# A minibinder against a Streptomyces N-acetyltransferase

The target, an N-acetyltransferase from Streptomyces: MSGLRELLNRRFRSPHGTVRFHLDAPRGEAAGPRVLVFLDADDRTVGQLDHQVCGVCSAAFVRNIAVASHWQGRGVGREALTLLLDLAPGHRWSTSRQSTEGRGFFAALAEETGVDFVERGGRCPHMSTRA

The starting minibinder, 83 residues long: MSEKIVIEIVEIPKSVLEELEKSGEIKKVDPKDVDVPEEVYNLVEKSGYSLYLGEYEGRKIYVLVKLEKDGRARLIVVDPPSQ

Co-folded model of the target and the binder:
């Protein structure tokens, strides 16, 4: 039995808590918009995380996070953002306006990770497309 | 704009990781010896992951591994854009 094949064919995954992520990688553009798309076992989109990361300023921005209602409460958003924290270590994070549910989500994640997600903290100049 | 990188996160017992390595299904590599996406490079150089190469359906894949204190391993499996 091939363990890697079984792992990728979801034998080792939790059937109710495991999603795949597709990350668009912007070519040669620092701090451009990126989307982390969440997919279930059948390649159906179950959410996404719109964001930007600037390595020059060590700053990151969450524009939007959306999770399908039947996947909410299962830690998908937490897993997705935790992945981004690993991809952008030591960055300062800000967000757009947070909903009531969003404030609870970011507060819990901030307590867990020590990262402060500053609501309306803004984007760095490299994240802006306006000259 | 859109080069897509498929990323999967899996947590497994350390013993399962060891079996994957012993079977040759993954092989530890130095990121300097492989042409890796910037995201993979950052995971290794800045976030404490080790880089392994594996193969799935005839494609090379990156397996980023970080050992956790509870006897488990966090795997980030990265399937780079195909040609």
């Amino acid at each position: 039995m091939s363990g890697l094949r079984e792992l990728l064919n979801r034998r080792f995954r939790s059937p109710h808590g495991t999603v795949r992520f597709h990350l668009d990688a912007p070519r040669g553009e620092a701090a451009g918009p990126r989307v982390l798309v969440f997919l279930d076992a059948d390649d159906r989109t179950v959410g996404q995380l719109d964001h930007q990361v600037c390595g020059v300023c060590s700053a990151a921005f969450v524009r939007n996070i959306a999770v399908a209602s039947h996947w909410q409460g299962r830690g998908v958003g937490r897993e997705a953002l935790t992945l981004l924290l690993d991809l952008a270590p030591g960055h300062r994070w800000s967000t757009s306006r947070q909903s009531t549910e969003g404030r609870g989500f970011f507060a819990a994640l901030a307590e867990e990770t020590g990262v402060d997600f500053v609501e309306r903290g803004g984007r760095c100049p490299h994240m802006s497309t306006r000259a | 704009m859109s080069e897509k990188i498929v990323i999967e996160i899996v947590e497994i017992p350390k013993s399962v990781l060891e079996e994957l390595e012993k079977s040759g299904e993954i092989k530890k590599v130095d990121p300097k010896d492989v042409d890796v996406p910037e995201e993979v490079y950052n995971l290794v150089e800045k976030s404490g992951y080790s880089l392994y190469l594996g193969e799935y359906e005839g494609r090379k894949i990156y397996v980023l591994v970080k050992l956790e204190k509870d006897g488990r391993a966090r795997l980030i499996v990265v399937d780079p854009p195909s040609q």

The site combines an exposed strand, target R20 to P26, with neighbouring helices. The binder's first strand pairs with it through backbone hydrogen bonds. Other binder residues cover target L4, L7 and L8 on one helix and target L83, D86 and L87 on another.

All structures and binding outcomes here are computed predictions, not measurements. Each variant is made from the baseline, the best design so far, and compared with it.

## E to W at position 55, Y to E at position 56

With E to W at position 55 and Y to E at position 56, predicted binding is about the same. In the binder's second strand, Y56 lies against target L8 and hydrogen-bonds to target N9. E56 instead bonds to the backbone of target L4 and R5, and W55 adds a backbone bond to that L4. These exchanges may offset each other.

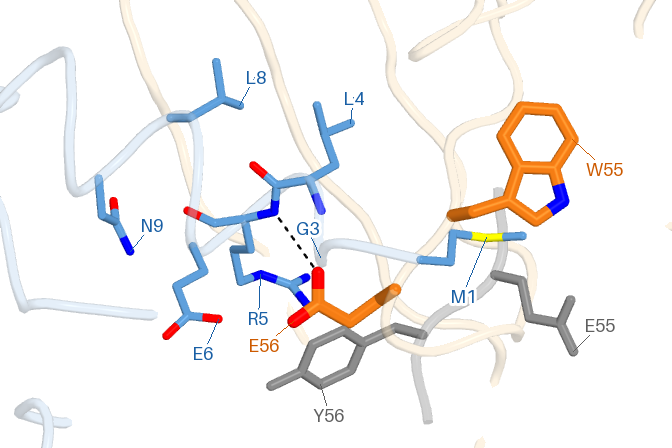
The changes to W55 and E56 beside target L4, R5, L8 and N9, with old side chains gray, new ones orange and target residues blue. These views use one predicted model apiece and draw its polar contacts as dashes; the text counts only contacts that most of the models share.

## V to Y at position 6, I to L at position 9

Changing V to Y at position 6 and I to L at position 9 leaves the score level. Both lie in the first strand. The larger Y6 reaches target L39 as well as H22, while L9 touches target F21, E79 and L83 just as isoleucine does. The extra reach brings no evident benefit.

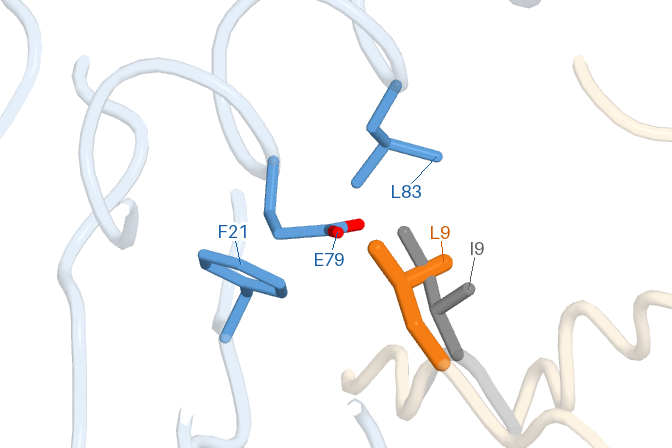
I to L at position 9, among target F21, E79 and L83.

## S to V at position 47

The variant with S to V at position 47 is predicted to bind more weakly. This loop serine hydrogen-bonds to the backbone of target D86. Valine rests against target D86 and P89 but has no hydroxyl, and the added nonpolar contact apparently cannot replace the bond.

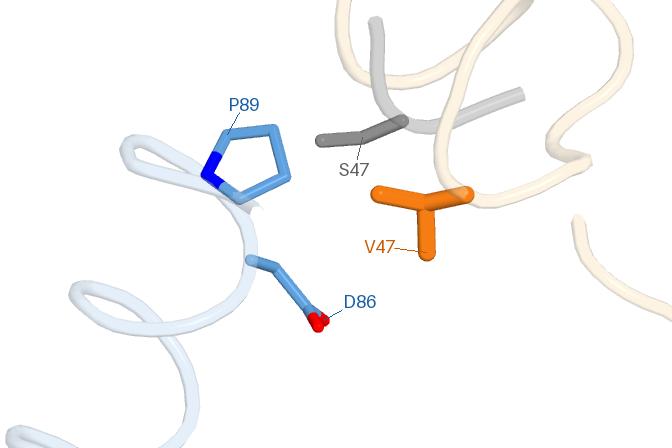
S to V at position 47, beside target D86 and P89.

## E to Y at position 8, Y to L at position 56

Together, E to Y at position 8 and Y to L at position 56 make little difference to predicted binding. Binder Y8 gives up the salt bridge to target R20 but lies against that arginine and target L8. Binder L56 touches target R5 in place of L8 and N9. Neither original side chain seems indispensable.

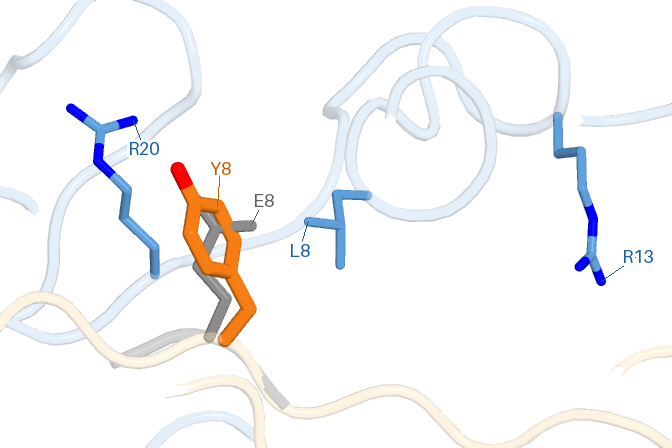
E to Y at position 8, with target L8, R13 and R20.

## M to R at position 1, E to P at position 8

The score holds steady for M to R at position 1 with E to P at position 8. Binder R1 finds no lasting partner, while P8 sits against target V19 and R20. The binder shifts: its V6 gains a backbone bond to target F21, and its E3 loses links to target A25 and R27. The altered strand pairing is not carried forward.

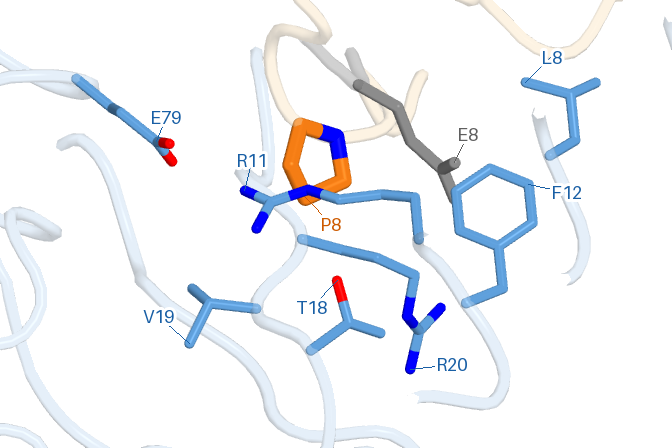
E to P at position 8, near target V19 and R20.

## Y to N at position 49

The modelled interface deteriorates with Y to N at position 49. The loop tyrosine both rests on target D86 and hydrogen-bonds to it, whereas asparagine, probably too short, keeps no stable contact. The binder moves, and a new salt bridge from its K66 to target D86 does not make up the loss.

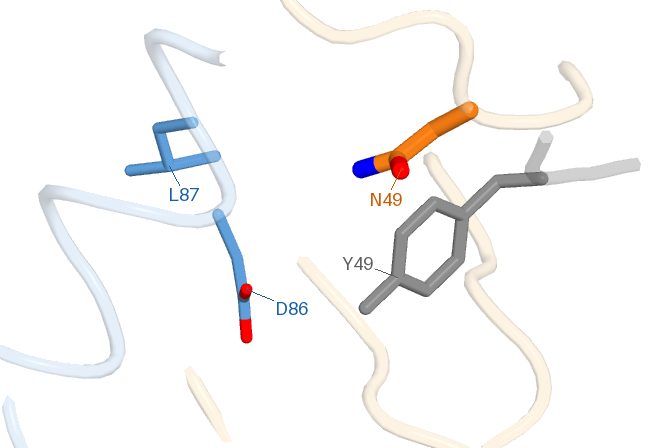
Y to N at position 49, with target D86 and L87.

## I to L at position 5, E to Q at position 8

Predicted binding is stronger with I to L at position 5 and E to Q at position 8, and this variant becomes the baseline. Binder L5 preserves the backbone bond to target L23. Neutral Q8 trades the salt bridge with target R20 for a hydrogen bond to the backbone of target L8. Either change, or both, could supply the gain.

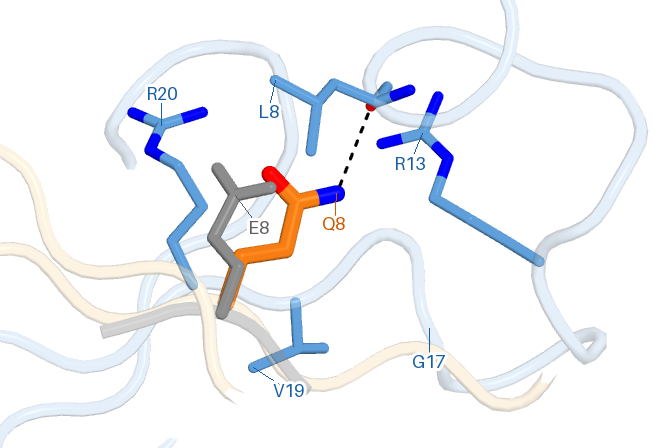
E to Q at position 8, near target L8 and R20.

## I to V at position 7

The change from I to V at position 7 is superior by the score and is carried forward. Backbone pairing with target F21 persists, while the side chain, one carbon smaller, lies against F21 instead of target L83. Elsewhere, binder K66 gains a salt bridge to target D86 and binder E3 loses one to target R27. The benefit may reflect this wider adjustment as much as local fit.

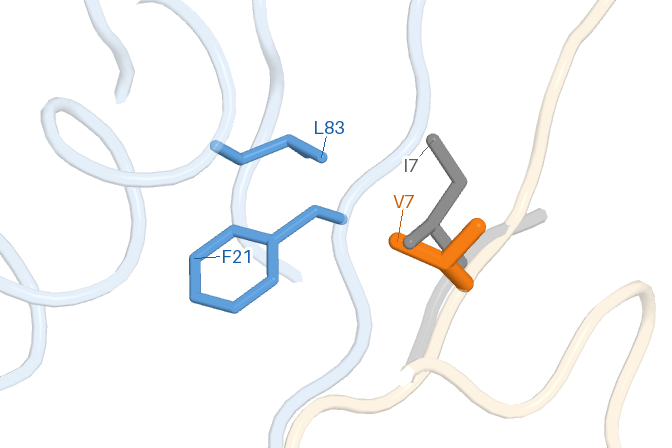
I to V at position 7, beside target F21 and L83.

## K to H at position 46, R to Y at position 74

Combining K to H at position 46 with R to Y at position 74 gives weaker predicted binding. In the binder's second helix, H46 still touches target P89. In its fourth strand, Y74 removes a positive charge near target R78 but nearly loses contact with target T82. That loss may outweigh any relief of repulsion, although the two changes are not tested separately.

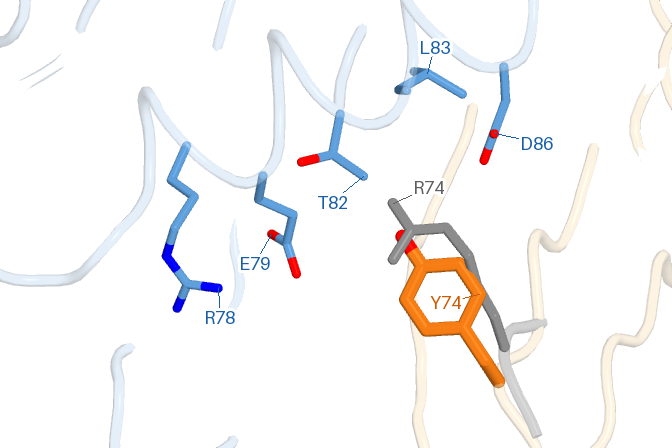
R to Y at position 74, near target R78, T82 and D86.

## K to S at position 4, V to H at position 7

This variant, K to S at position 4 with V to H at position 7, is inferior by the score. Binder S4 adds a hydrogen bond to target D24, and binder H7 adds one to the backbone of target F21 while touching target L83. These contacts do not explain the decline. One possibility is the cost of burying a polar ring among hydrophobic side chains.

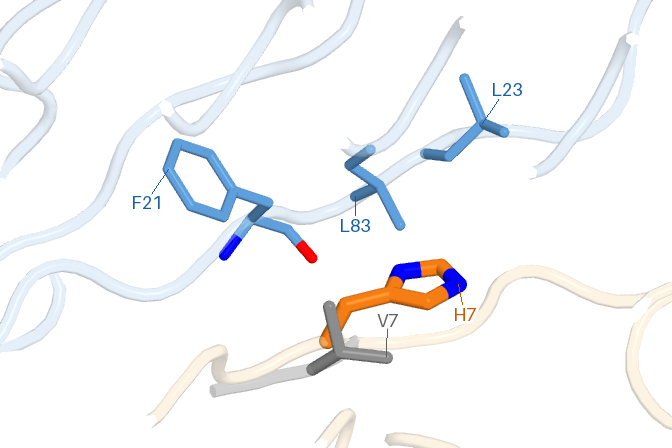
V to H at position 7, among target F21, L23 and L83.

## Y to H at position 49, E to D at position 68

With Y to H at position 49 and E to D at position 68, the design is predicted to bind far more weakly. Binder H49 touches target D86 without hydrogen-bonding to it, and binder S47 also loses its hold there. Neither acid at position 68 has a lasting target contact, so disruption around D86 is the likelier cause, in keeping with the asparagine variant at position 49.

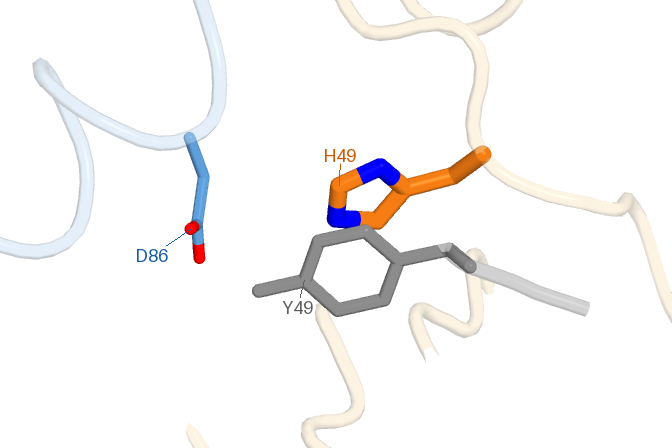
Y to H at position 49, beside target D86.

## E to I at position 3, E to K at position 11

The modelled interface improves with E to I at position 3 and E to K at position 11, and both enter the baseline. The two first-strand glutamates only graze the target. Binder I3 lies against target L23 and R27 and restores the backbone bond to target A25, while binder K11 forms a salt bridge with target E79. Nonpolar packing and charge pairing plausibly contribute, in unknown shares.

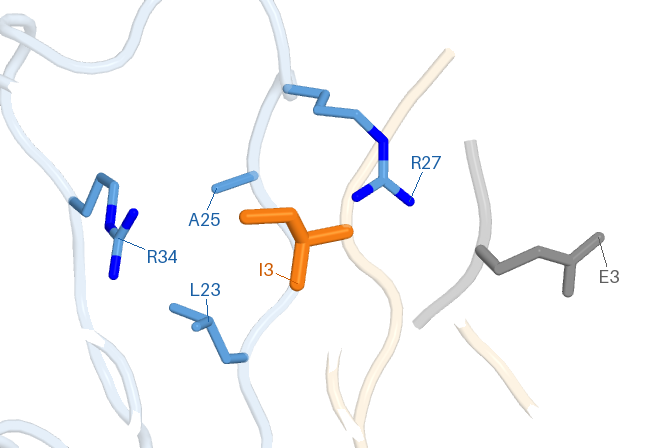
E to I at position 3, near target L23, A25 and R27, with the old binder overlaid on the new pose.

## K to R at position 66

Changing K to R at position 66 leaves predicted binding essentially unchanged, so lysine stays. Either side chain reaches from the third strand to form a salt bridge with target D86, suggesting that they serve alike. Binder K11 loses its bridge to target E79 without an evident net penalty.

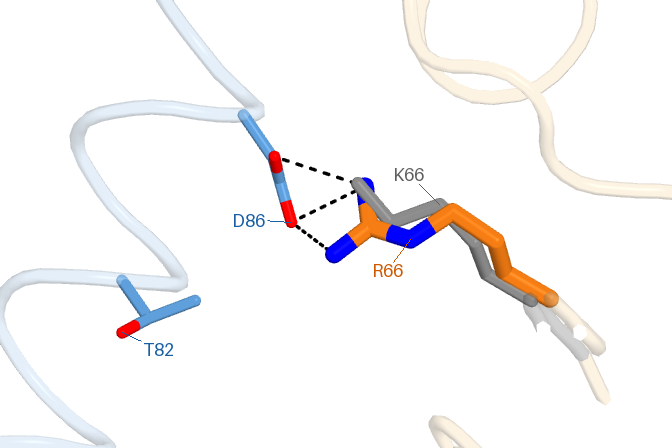
K to R at position 66, with target T82 and D86.

## Q to R at position 83

The variant with Q to R at position 83 roughly ties the baseline by the score. The binder's terminal glutamine only brushes target A41, whereas arginine forms a salt bridge with target D42. An ion pair at a chain end may be too mobile and solvated to add much.

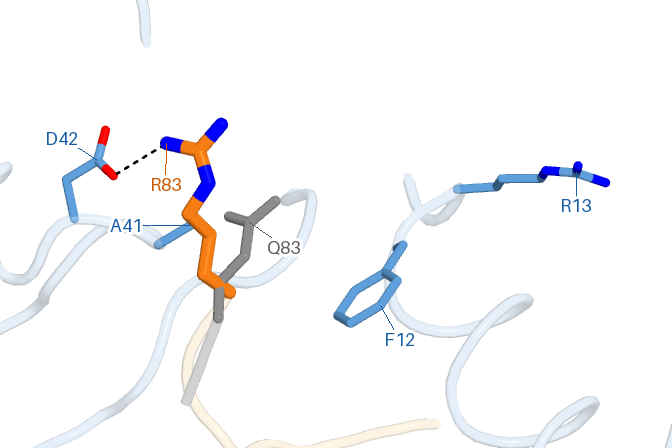
Q to R at position 83, near target A41 and D42.

## V to N at position 7, I to Y at position 26

The modelled interface deteriorates sharply with V to N at position 7 and I to Y at position 26. Binder N7 still touches target F21, and the loop residue Y26 reaches target L8, but the binder shifts and loses backbone bonds to target F21, L23 and A25. Asparagine is polar and a poor strand former, which may undo the pairing, though the bulky tyrosine could also contribute.

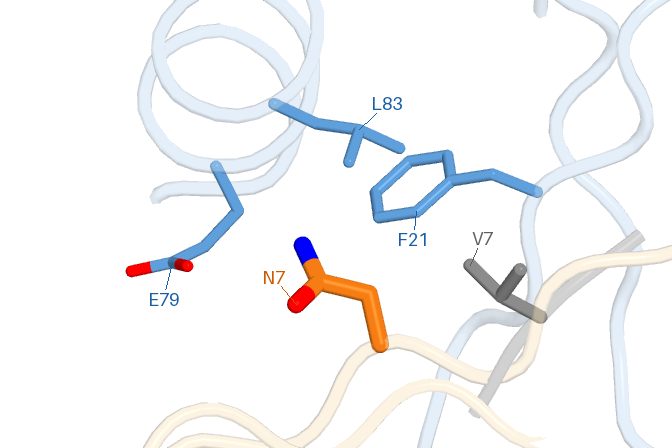
V to N at position 7, near target F21, E79 and L83, with the old binder overlaid on the new pose.

## V to I at position 7

Reverting V to I at position 7 has little effect on predicted binding, and valine is retained. Isoleucine keeps the backbone bond to target F21 and again touches target L83, with gains and losses elsewhere. Valine's earlier advantage therefore seems to depend on the surrounding sequence, which now includes binder I3 and K11.

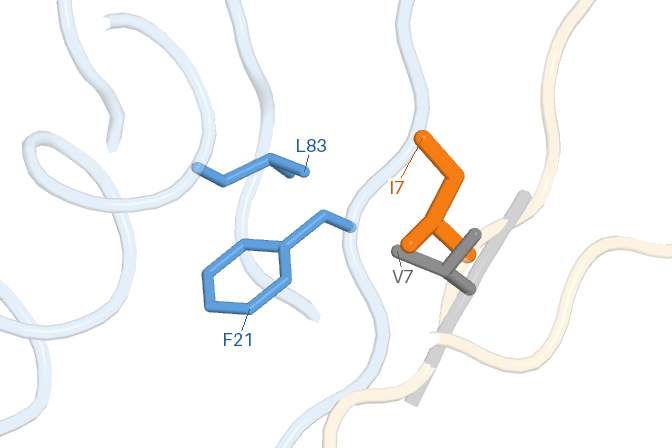
V to I at position 7, beside target F21 and L83.

## V to N at position 6, E to Q at position 38

The score scarcely moves with V to N at position 6 and E to Q at position 38. Binder N6 largely withdraws from target H22, and Q38, in the second helix, gives up a salt bridge to target R27. Both interactions appear dispensable, but the baseline stands.

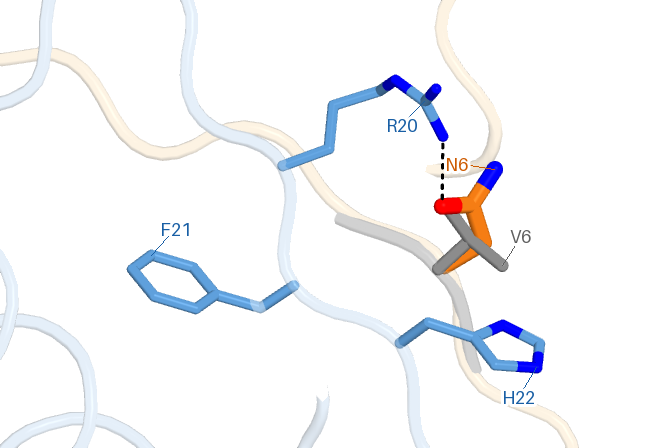
V to N at position 6, alongside target R20, F21 and H22.

## V to L at position 7, L to F at position 20

Predicted binding is weaker with V to L at position 7 and L to F at position 20. The new leucine keeps the backbone bond to target F21 and touches target L83. In the binder's first helix, F20 spreads over target L4, L7 and L8. Meanwhile, binder I3 and L5 lose their packing against target L23 and L87, respectively. Added bulk at either changed position may disturb the fit farther away.

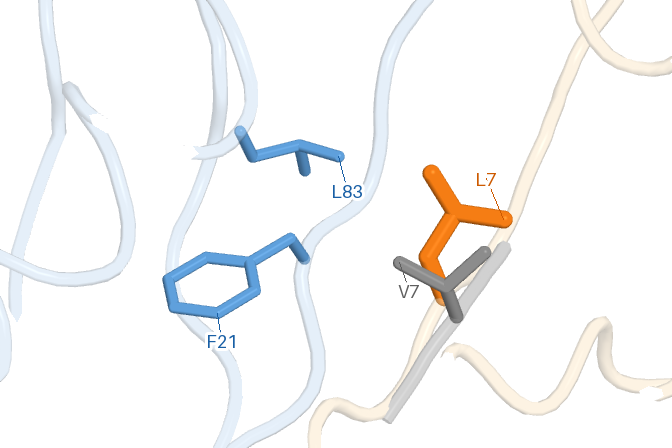
V to L at position 7, beside target F21 and L83.

## Q to L at position 8, K to H at position 66

A variant with Q to L at position 8 and K to H at position 66 is predicted to bind about as tightly as the baseline. The leucine settles against target T18 and R20, which glutamine now only skims, while binder H66 loses the salt bridge to target D86. The effects may cancel, or both may be small.

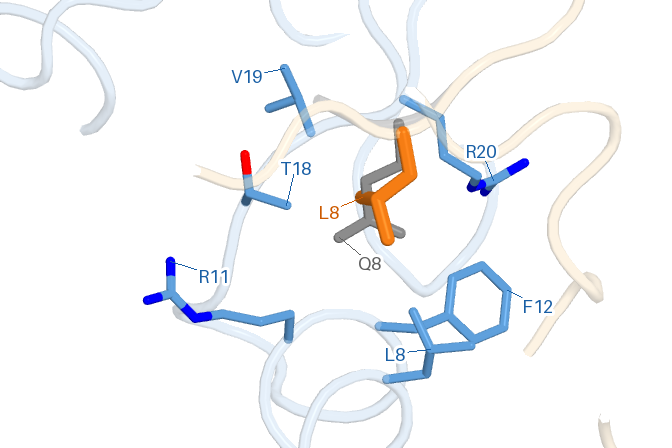
Q to L at position 8, near target T18, V19 and R20.

## The resulting design

The best design overall: MSIKLVVQIVKIPKSVLEELEKSGEIKKVDPKDVDVPEEVYNLVEKSGYSLYLGEYEGRKIYVLVKLEKDGRARLIVVDPPSQ

It carries five changes, all in the first strand: E to I at position 3, I to L at position 5, I to V at position 7, E to Q at position 8 and E to K at position 11. It is far superior to the starting design by the score, and its interface is modelled with confidence.

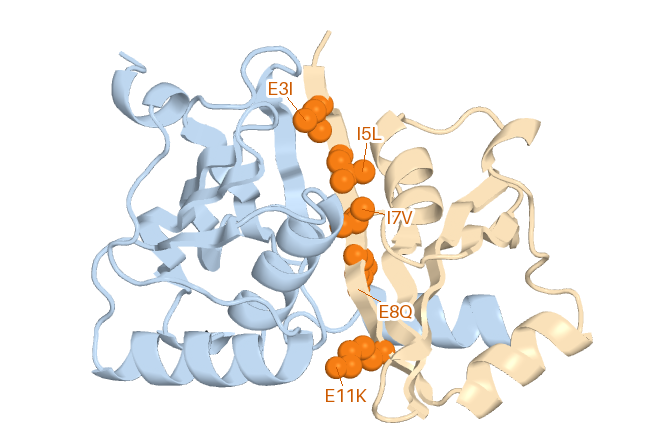
The final complex, with the target pale blue, the binder pale orange and the side chains that differ from the start as orange spheres.

## What this target wants from a binder

The predictions favor a strand whose positions 3, 5 and 7 pair with the backbone of target A25, L23 and F21. Nonpolar side chains suit these positions, as well as position 9 against target F21 and L83. Position 7 does best with β-branched valine or isoleucine. Variants with histidine, asparagine or leucine there all fare worse, although each carries a second change.

They also favor hydrogen bonds around target D86, from a serine at position 47 to its backbone and a tyrosine at position 49 to its side chain. Every variant that replaces either residue has weaker predicted binding. Binder K46 and R74 are best kept too, since replacing them together is unfavorable.

Positions 6, 8 and 56 are more tolerant. Lysine at position 11 complements target E79, but the salt bridges from positions 38, 66 and 83 come or go with little net effect. The computed results argue against sacrificing strand pairing or the D86 hydrogen bonds for extra bulk or peripheral charge pairs.